Mutational analysis of a minibinder designed against a Clostridiaceae flavodoxin

The target was a flavodoxin from a Clostridiaceae bacterium, modelled as the following sequence, which may represent one domain of the protein: MNTVVVYTSKYGSTEKYAHWIAEALGCNAKKLSELSSEDLSNFDTVIYGGGLYAGGIAGFKKFLSKLRSTDDKTLALYMVGLTNPEMKDDYDQVADKNIPPEWKNKFKIFAFRGDQQFSRMSVLHKIMMRVPKSMAEKKPLEQRTEEDRLFIESFGKDVFFSNKDSILPLVDYINEQNK

The starting design was a 76-residue minibinder: GFSPAQSEAVLKEAKIIRDYIRANPESAGKAMVDEKNPEDVSAEQRARGAEFRRQFEANADNPEVAYTLITRPVLL

Predicted starting complex, target first:
């Protein structure tokens, strides 16, 4: 079956997962910007990966606009963030907010932990990161989300939570669907 | 809504960001860069940086809008 992994990545770990998945499935990984709607129409299996940004999934709206039809396609979505995927409420809320109702049952959904390399950020990027940190710190302790607490604790540090083994459930799912 | 303390904190940082961008006009494009190539700012990323500068200059005194503009490109 004709399979592609499509990704939008800012911090690099979404791309790492795309290449790990593509290798495991024996297919190609492509940036969303490299593919037209016509290109996507030619695949029987499409896996989309996007990093989590302020409760959104990077590039997902643009991906859906390029994806014309779900007929006879296997579709999977993976989201990459810093929050532990076992914190089900946080990750379910992101999916509920970002996946339109008409698409919700069309995708098998996965969540992976990614990396964030503070030391490689530009000076302006680092200054901008102070804003959400300061805002999280201004919240009363009982109002802080797990995302707030994680962000305060990780600020200024390089964080490496990506794990190749995290892809195995996705790979197993796709291999089962392609039989 | 932000509390008065939250609004003050955002406006303080927004002033610092505004001053930095004015002193370093190319910095906004670099902040939009894919981390894999932070030194190679594409025409698209320069355009996104210029749009950020324009929106931010227009809205830096509104703490809720400034917060959104600042955090959207950087918060994971």
């Amino acid at each position: 079956m004709n399979t592609v992994v499509v990704y939008t990545s800012k911090y690099g770990s979404t791309e790492k997962y795309a290449h790990w998945i593509a290798e495991a499935l024996g297919c190609n990984a492509k940036k969303l910007s490299e593919l037209s709607s016509e290109d996507l129409s030619n695949f029987d299996t499409v896996i989309y990966g996007g990093g989590l940004y302020a409760g959104g999934i990077a590039g997902f709206k643009k991906f859906l606009s390029k994806l014309r039809s779900t007929d006879d396609k296997t579709l999977a979505l993976y989201m990459v963030g810093l929050t532990n995927p076992e914190m089900k409420d946080d990750y379910d809320q992101v999916a509920d907010k970002n996946i339109p109702p008409e698409w919700k049952n069309k995708f098998k959904i996965f969540a992976f932990r990614g990396d964030q390399q503070f030391s490689r950020m530009s000076v302006l990027h680092k200054i901008m990161m102070r804003v959400p940190k300061s805002m999280a710190e201004k919240k009363p302790l009982e109002q802080r989300t797990e995302e707030d607490r994680l962000f305060i604790e990780s600020f200024g540090k390089d964080v490496f939570f990506s794990n190749k083994d995290s892809i195995l459930p996705l790979v197993d799912y796709i291999n089962e669907q392609n039989k | 809504g932000f509390s008065p303390a939250q609004s003050e904190a955002v406006l303080k940082e927004a002033k610092i960001i505004r001053d930095y961008i004015r002193a370093n006009p190319e910095s906004a494009g670099k902040a939009m860069v894919d981390e894999k190539n932070p030194e190679d700012v594409s025409a698209e990323q320069r355009a996104r940086g210029a749009e950020f500068r324009r929106q931010f200059e227009a809205n830096a005194d509104n703490p809720e809008v400034a917060y959104t503009l600042i955090t959207r490109p950087v918060l994971l």

The site centred on a largely hydrophobic helical stretch of the target, from V123 to M135, and extended to loops bearing Y11, A54 and L82. The binder's first and third helices lay against this stretch, with its C-terminus reaching the loops. All complexes were modelled, so every structure and binding outcome is a prediction rather than a measurement. Each candidate was compared with the best design so far, termed the reference.

F2L+Q6N left predicted binding unchanged. Both binder positions had rested on target M135; the shorter N6 still did, whereas L2 made no stable contact. The aromatic ring near the N-terminus thus appeared dispensable.

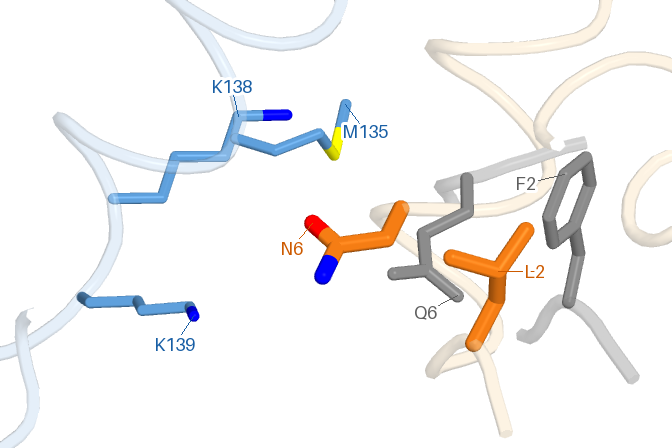
F2L and Q6N near target M135, K138 and K139, with old side chains in gray, new ones in orange and target residues in blue. Here and below, any dashes link polar atoms that lie close in one sampled model; the discussion ignores those that don't recur across predictions.

K30A+L75V ranked level with the reference. Binder residue 30 only grazed target S122 in either form. In the third helix, the smaller V75 kept target F151 but no longer reached A54 or P132, with no evident cost to the pair.

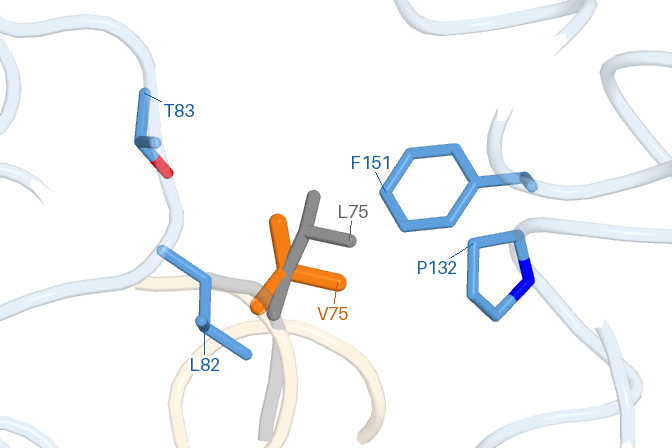
L75V with target L82, T83, P132 and F151, the old binder overlaid on the new pose.

With E35N+L76G, the modelled interaction was about as strong as before. The binder's loop residue N35 retained target Y11 and added R120, while the terminal glycine gave up leucine's packing on target Y11, L52 and L82. New contacts from binder A31 and P38 may have offset that loss.

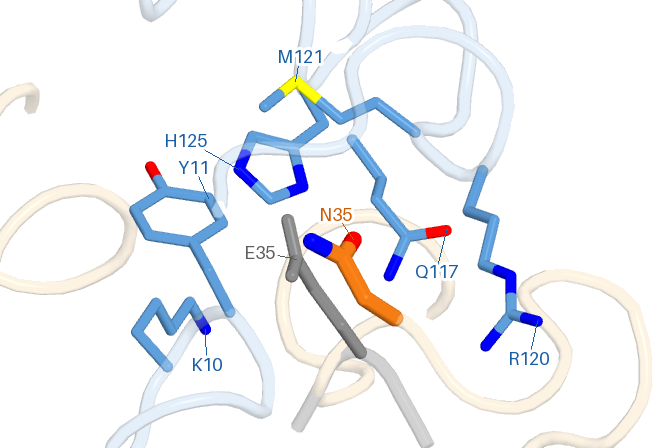
E35N among target K10, Y11, Q117, R120, M121 and H125.

S27G+E35D also made no appreciable difference to predicted binding. Shortening these loop side chains loosened their hold on target L124 and Y11, respectively, suggesting that neither contact contributed much in this pose.

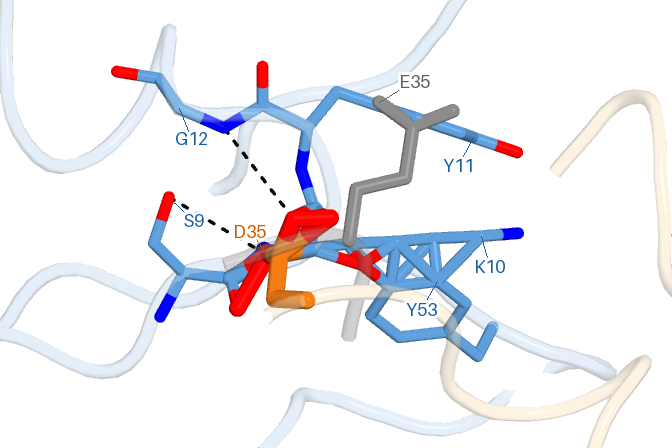
E35D beside target S9, K10, Y11, G12 and Y53, the old binder overlaid on the new pose.

I70W+L75M was predicted to bind far worse. Binder I70 had fitted against target M128 and V131, and L75 against A54, P132 and F151, but the candidate could not be placed reliably. Tryptophan may have been too bulky between the helices, although the methionine could also have contributed.

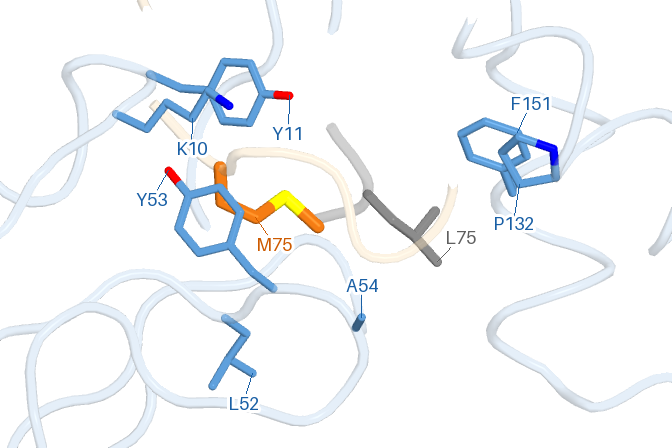
L75M with target K10, Y11, L52, Y53, A54, P132 and F151, the variant overlaid on the earlier design's pose.

For V33W+E35I, predicted binding was essentially unchanged. The large W33 ring reached target Y53, where valine had only brushed K10, and I35 exchanged target Y11 for R120. The pose shifted and binder A31 left target L124, so the added hydrophobic surface seemed to rearrange contacts without net benefit.

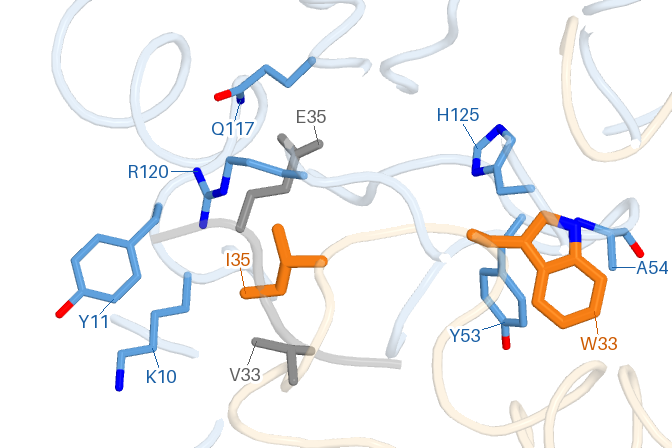
V33W and E35I with target K10, Y11, Y53, A54, Q117, R120 and H125.

M32Y+V33S ranked higher and became the reference. Neither new loop residue touched the target consistently. The pose shifted, however, and binder R72 and V74 formed main-chain hydrogen bonds with target G55 and A54, while V74 moved from target H125 and M128 to F151. The benefit was presumably indirect, perhaps arising from loop conformation, and could not be assigned to either mutation alone.

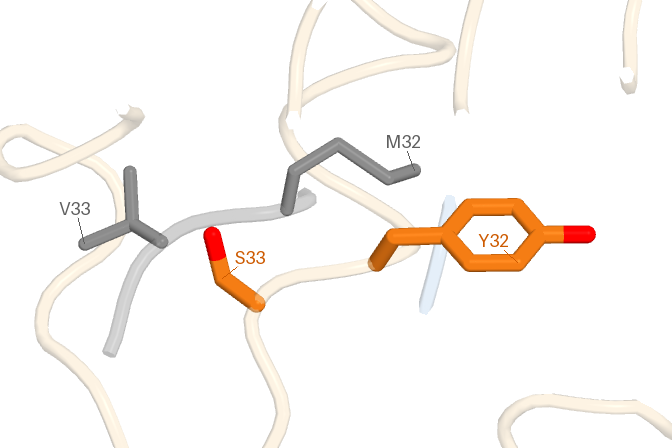
M32Y and V33S, with no target residue close enough to be drawn.

D40P+L75I reduced predicted binding. Residue 40, in the second helix, had no lasting contact before or after. L75 had by now settled against target G51, Y53, G81 and L82, whereas I75 merely skimmed E147. The pose moved, breaking the bond from binder V74 to target A54 and separating binder F52 and P73 from target M128. Either isoleucine's branching or proline's backbone constraint could have been responsible.

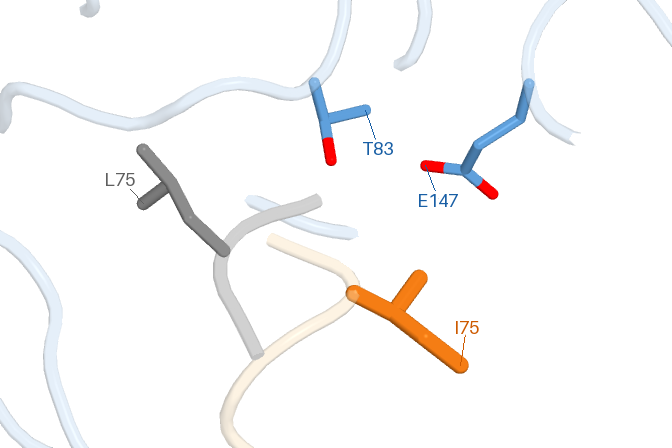
L75I near target T83 and E147, the old binder overlaid on the new pose.

Q6M+N24H was predicted to bind worse. M6 lay on target M135 and K138 just as glutamine had, and loop residue 24 stayed away from the interface. The pose shifted and lost the main-chain bonds to target G55 and A54, but the local contacts did not explain why.

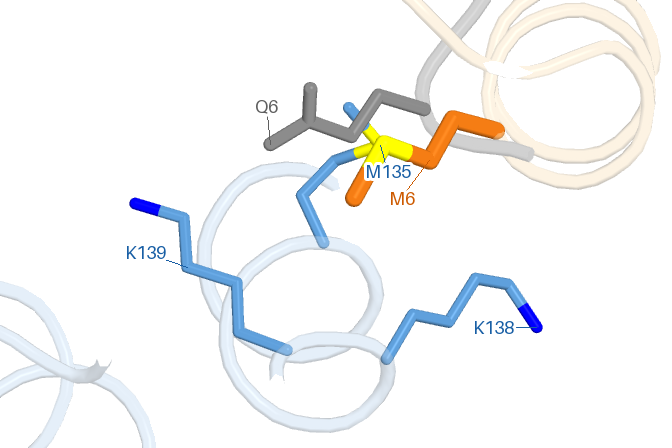
Q6M beside target M135, K138 and K139.

The modelled interaction weakened with Y20F+E35R. In the first helix, F20 preserved tyrosine's packing on target V123, L124 and I127. R35 lay against target K10 and Y11, which glutamate had scarcely approached, placing like charges together. Repulsion or the missing hydroxyl may have mattered, and the bonds to target G55 and A54 again disappeared.

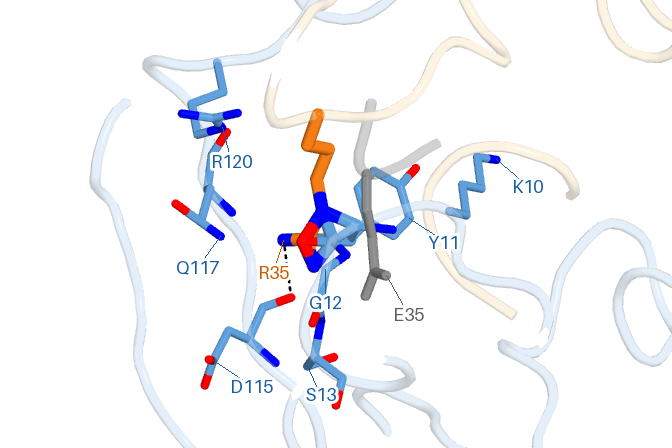
E35R among target K10, Y11, G12, S13, D115, Q117 and R120.

E35D+P73F improved predicted binding and was carried forward. Proline had touched only target M128, whereas F73 spread across A54, H125 and M128, a mostly nonpolar surface suited to an aromatic ring. D35 formed a salt bridge with target K10 and a hydrogen bond to Y11. The pose shifted, bringing binder Y32 onto target Y11 and R120, although the bond to G55 was lost. E35D had featured in a neutral pair earlier, which hinted at F73 as the larger contributor, but the different background left this uncertain.

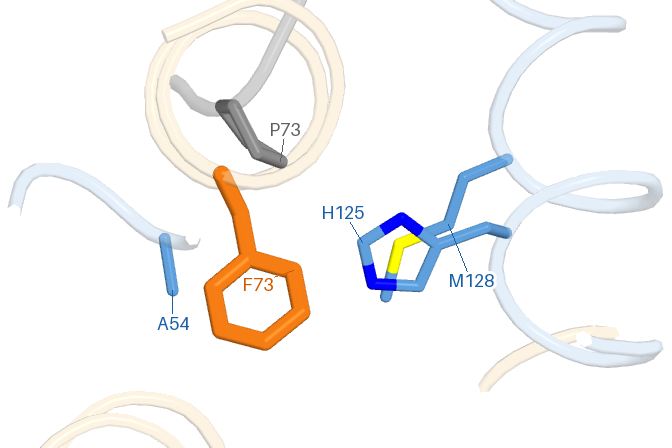
P73F against target A54, H125 and M128, the old binder overlaid on the new pose.

S7R+A28L ranked about the same as this reference. Residue 7 remained clear of the target, while L28 made fuller contact with target L124 than alanine had. Binder Y20 and I21 had covered that leucine from the outset, so further packing may have added little.

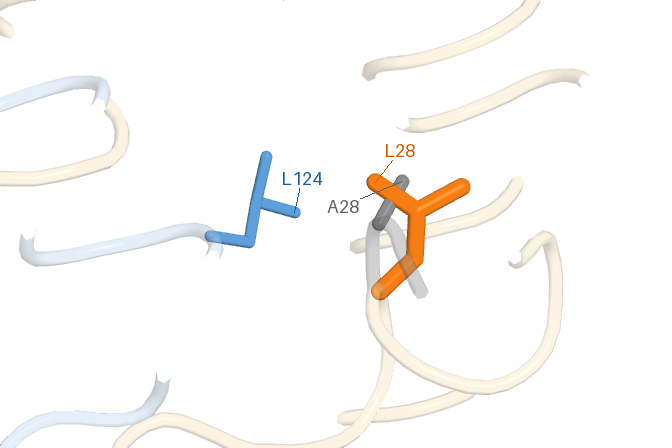
A28L beside target L124.

Predicted binding fell sharply with E44K+R72H. Binder R72 had hydrogen-bonded to target Q93; the shorter histidine lost that bond and only brushed A54, G55 and K97. In the second helix, E44K reversed a charge that had lain close to target K61. Binder D40 also lost its bond to target K10, and R48 its contacts with A54 and N98, suggesting a wider disruption of the polar contacts.

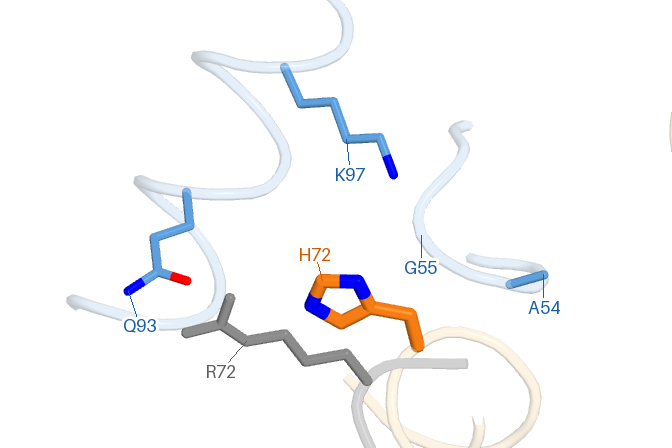
R72H with target A54, G55, Q93 and K97.

F52N+R72E ranked far lower. Binder F52 had covered target M128, and the small, polar asparagine no longer engaged it. E72 likewise lost contact, giving up the bond to target Q93, and binder R48 left target A54 and G56. Both replacements of R72 had thus accompanied large losses, consistent with a need for its length and positive charge, though neither was tested alone.

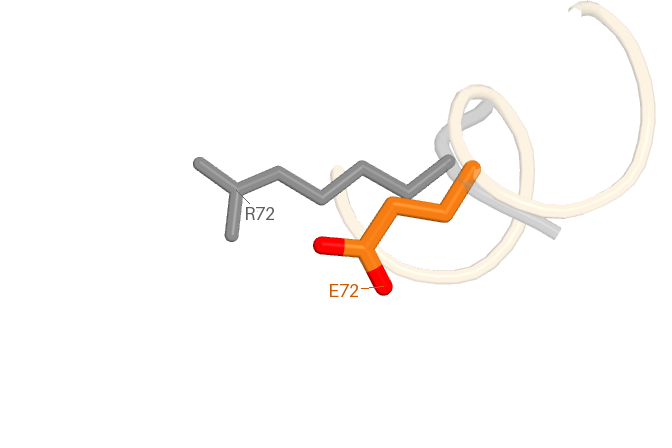
R72E, the old binder overlaid on the new pose, with no target residue close enough to be drawn.

A31P+N37E was predicted to bind better and became the reference. P31 kept alanine's main-chain bond to target S122 and added packing on Y53 and H125, while binder G29 gained a bond to Y53. Previously out of contact, residue 37 now just reached target S9 and K10. Proline may have stiffened the loop while supplying a ring to pack against aromatic neighbours. Binder D35 lost its bonds to target K10 and Y11, so these were apparently not essential.

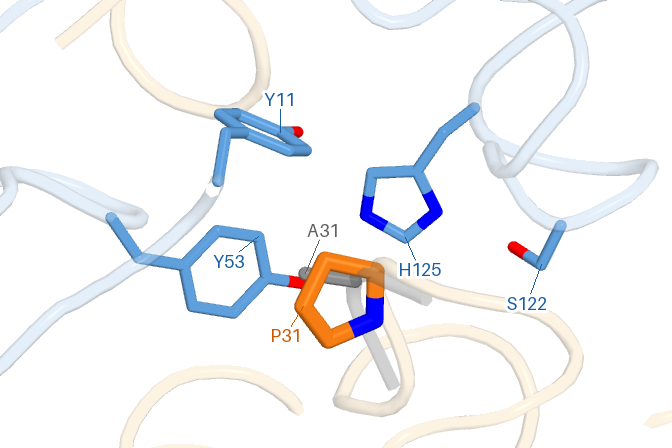
A31P with target Y11, Y53, S122 and H125.

This design, carrying A31P+M32Y+V33S+E35D+N37E+P73F, was the best overall. It ranked far above the start and had a confidently predicted interface.

Its sequence was: GFSPAQSEAVLKEAKIIRDYIRANPESAGKPYSDDKEPEDVSAEQRARGAEFRRQFEANADNPEVAYTLITRFVLL

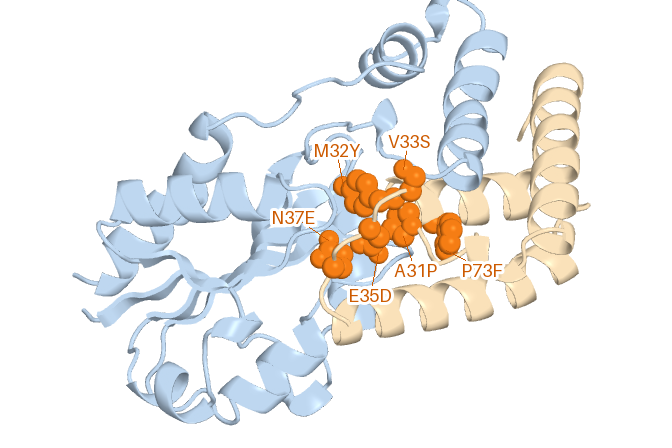
The final complex, with the target in pale blue, the binder in pale orange and side chains differing from the start as orange spheres.

Taken together, the predictions favoured hydrophobic coverage of the target helix from V123 to M135, supplied by binder I17, Y20, I21, F52, Y67, I70 and V74, with E13 pairing with target R130. They also favoured an aromatic residue at binder position 73, spanning target Y53, A54, H125 and M128, and a loop with P31 against target Y53 and H125 and Y32 against Y11 and R120. Long, basic side chains suited the polar edge, where binder R72 finally engaged target D90 and Q93, and R48 bonded to N98. At the C-terminus, binder L75 packed on target L82, M129 and F151, and the main chain bonded to target A54, G55 and L82.

Because mutations came in pairs, the changes to avoid remained inferences: replacing R72 with a shorter or acidic residue, making position 52 polar, crowding position 70, and placing positive charge at 35 or 44, near target lysines. Extra hydrophobic bulk at binder positions 6, 28 and 33 brought no predicted advantage in the pairs examined.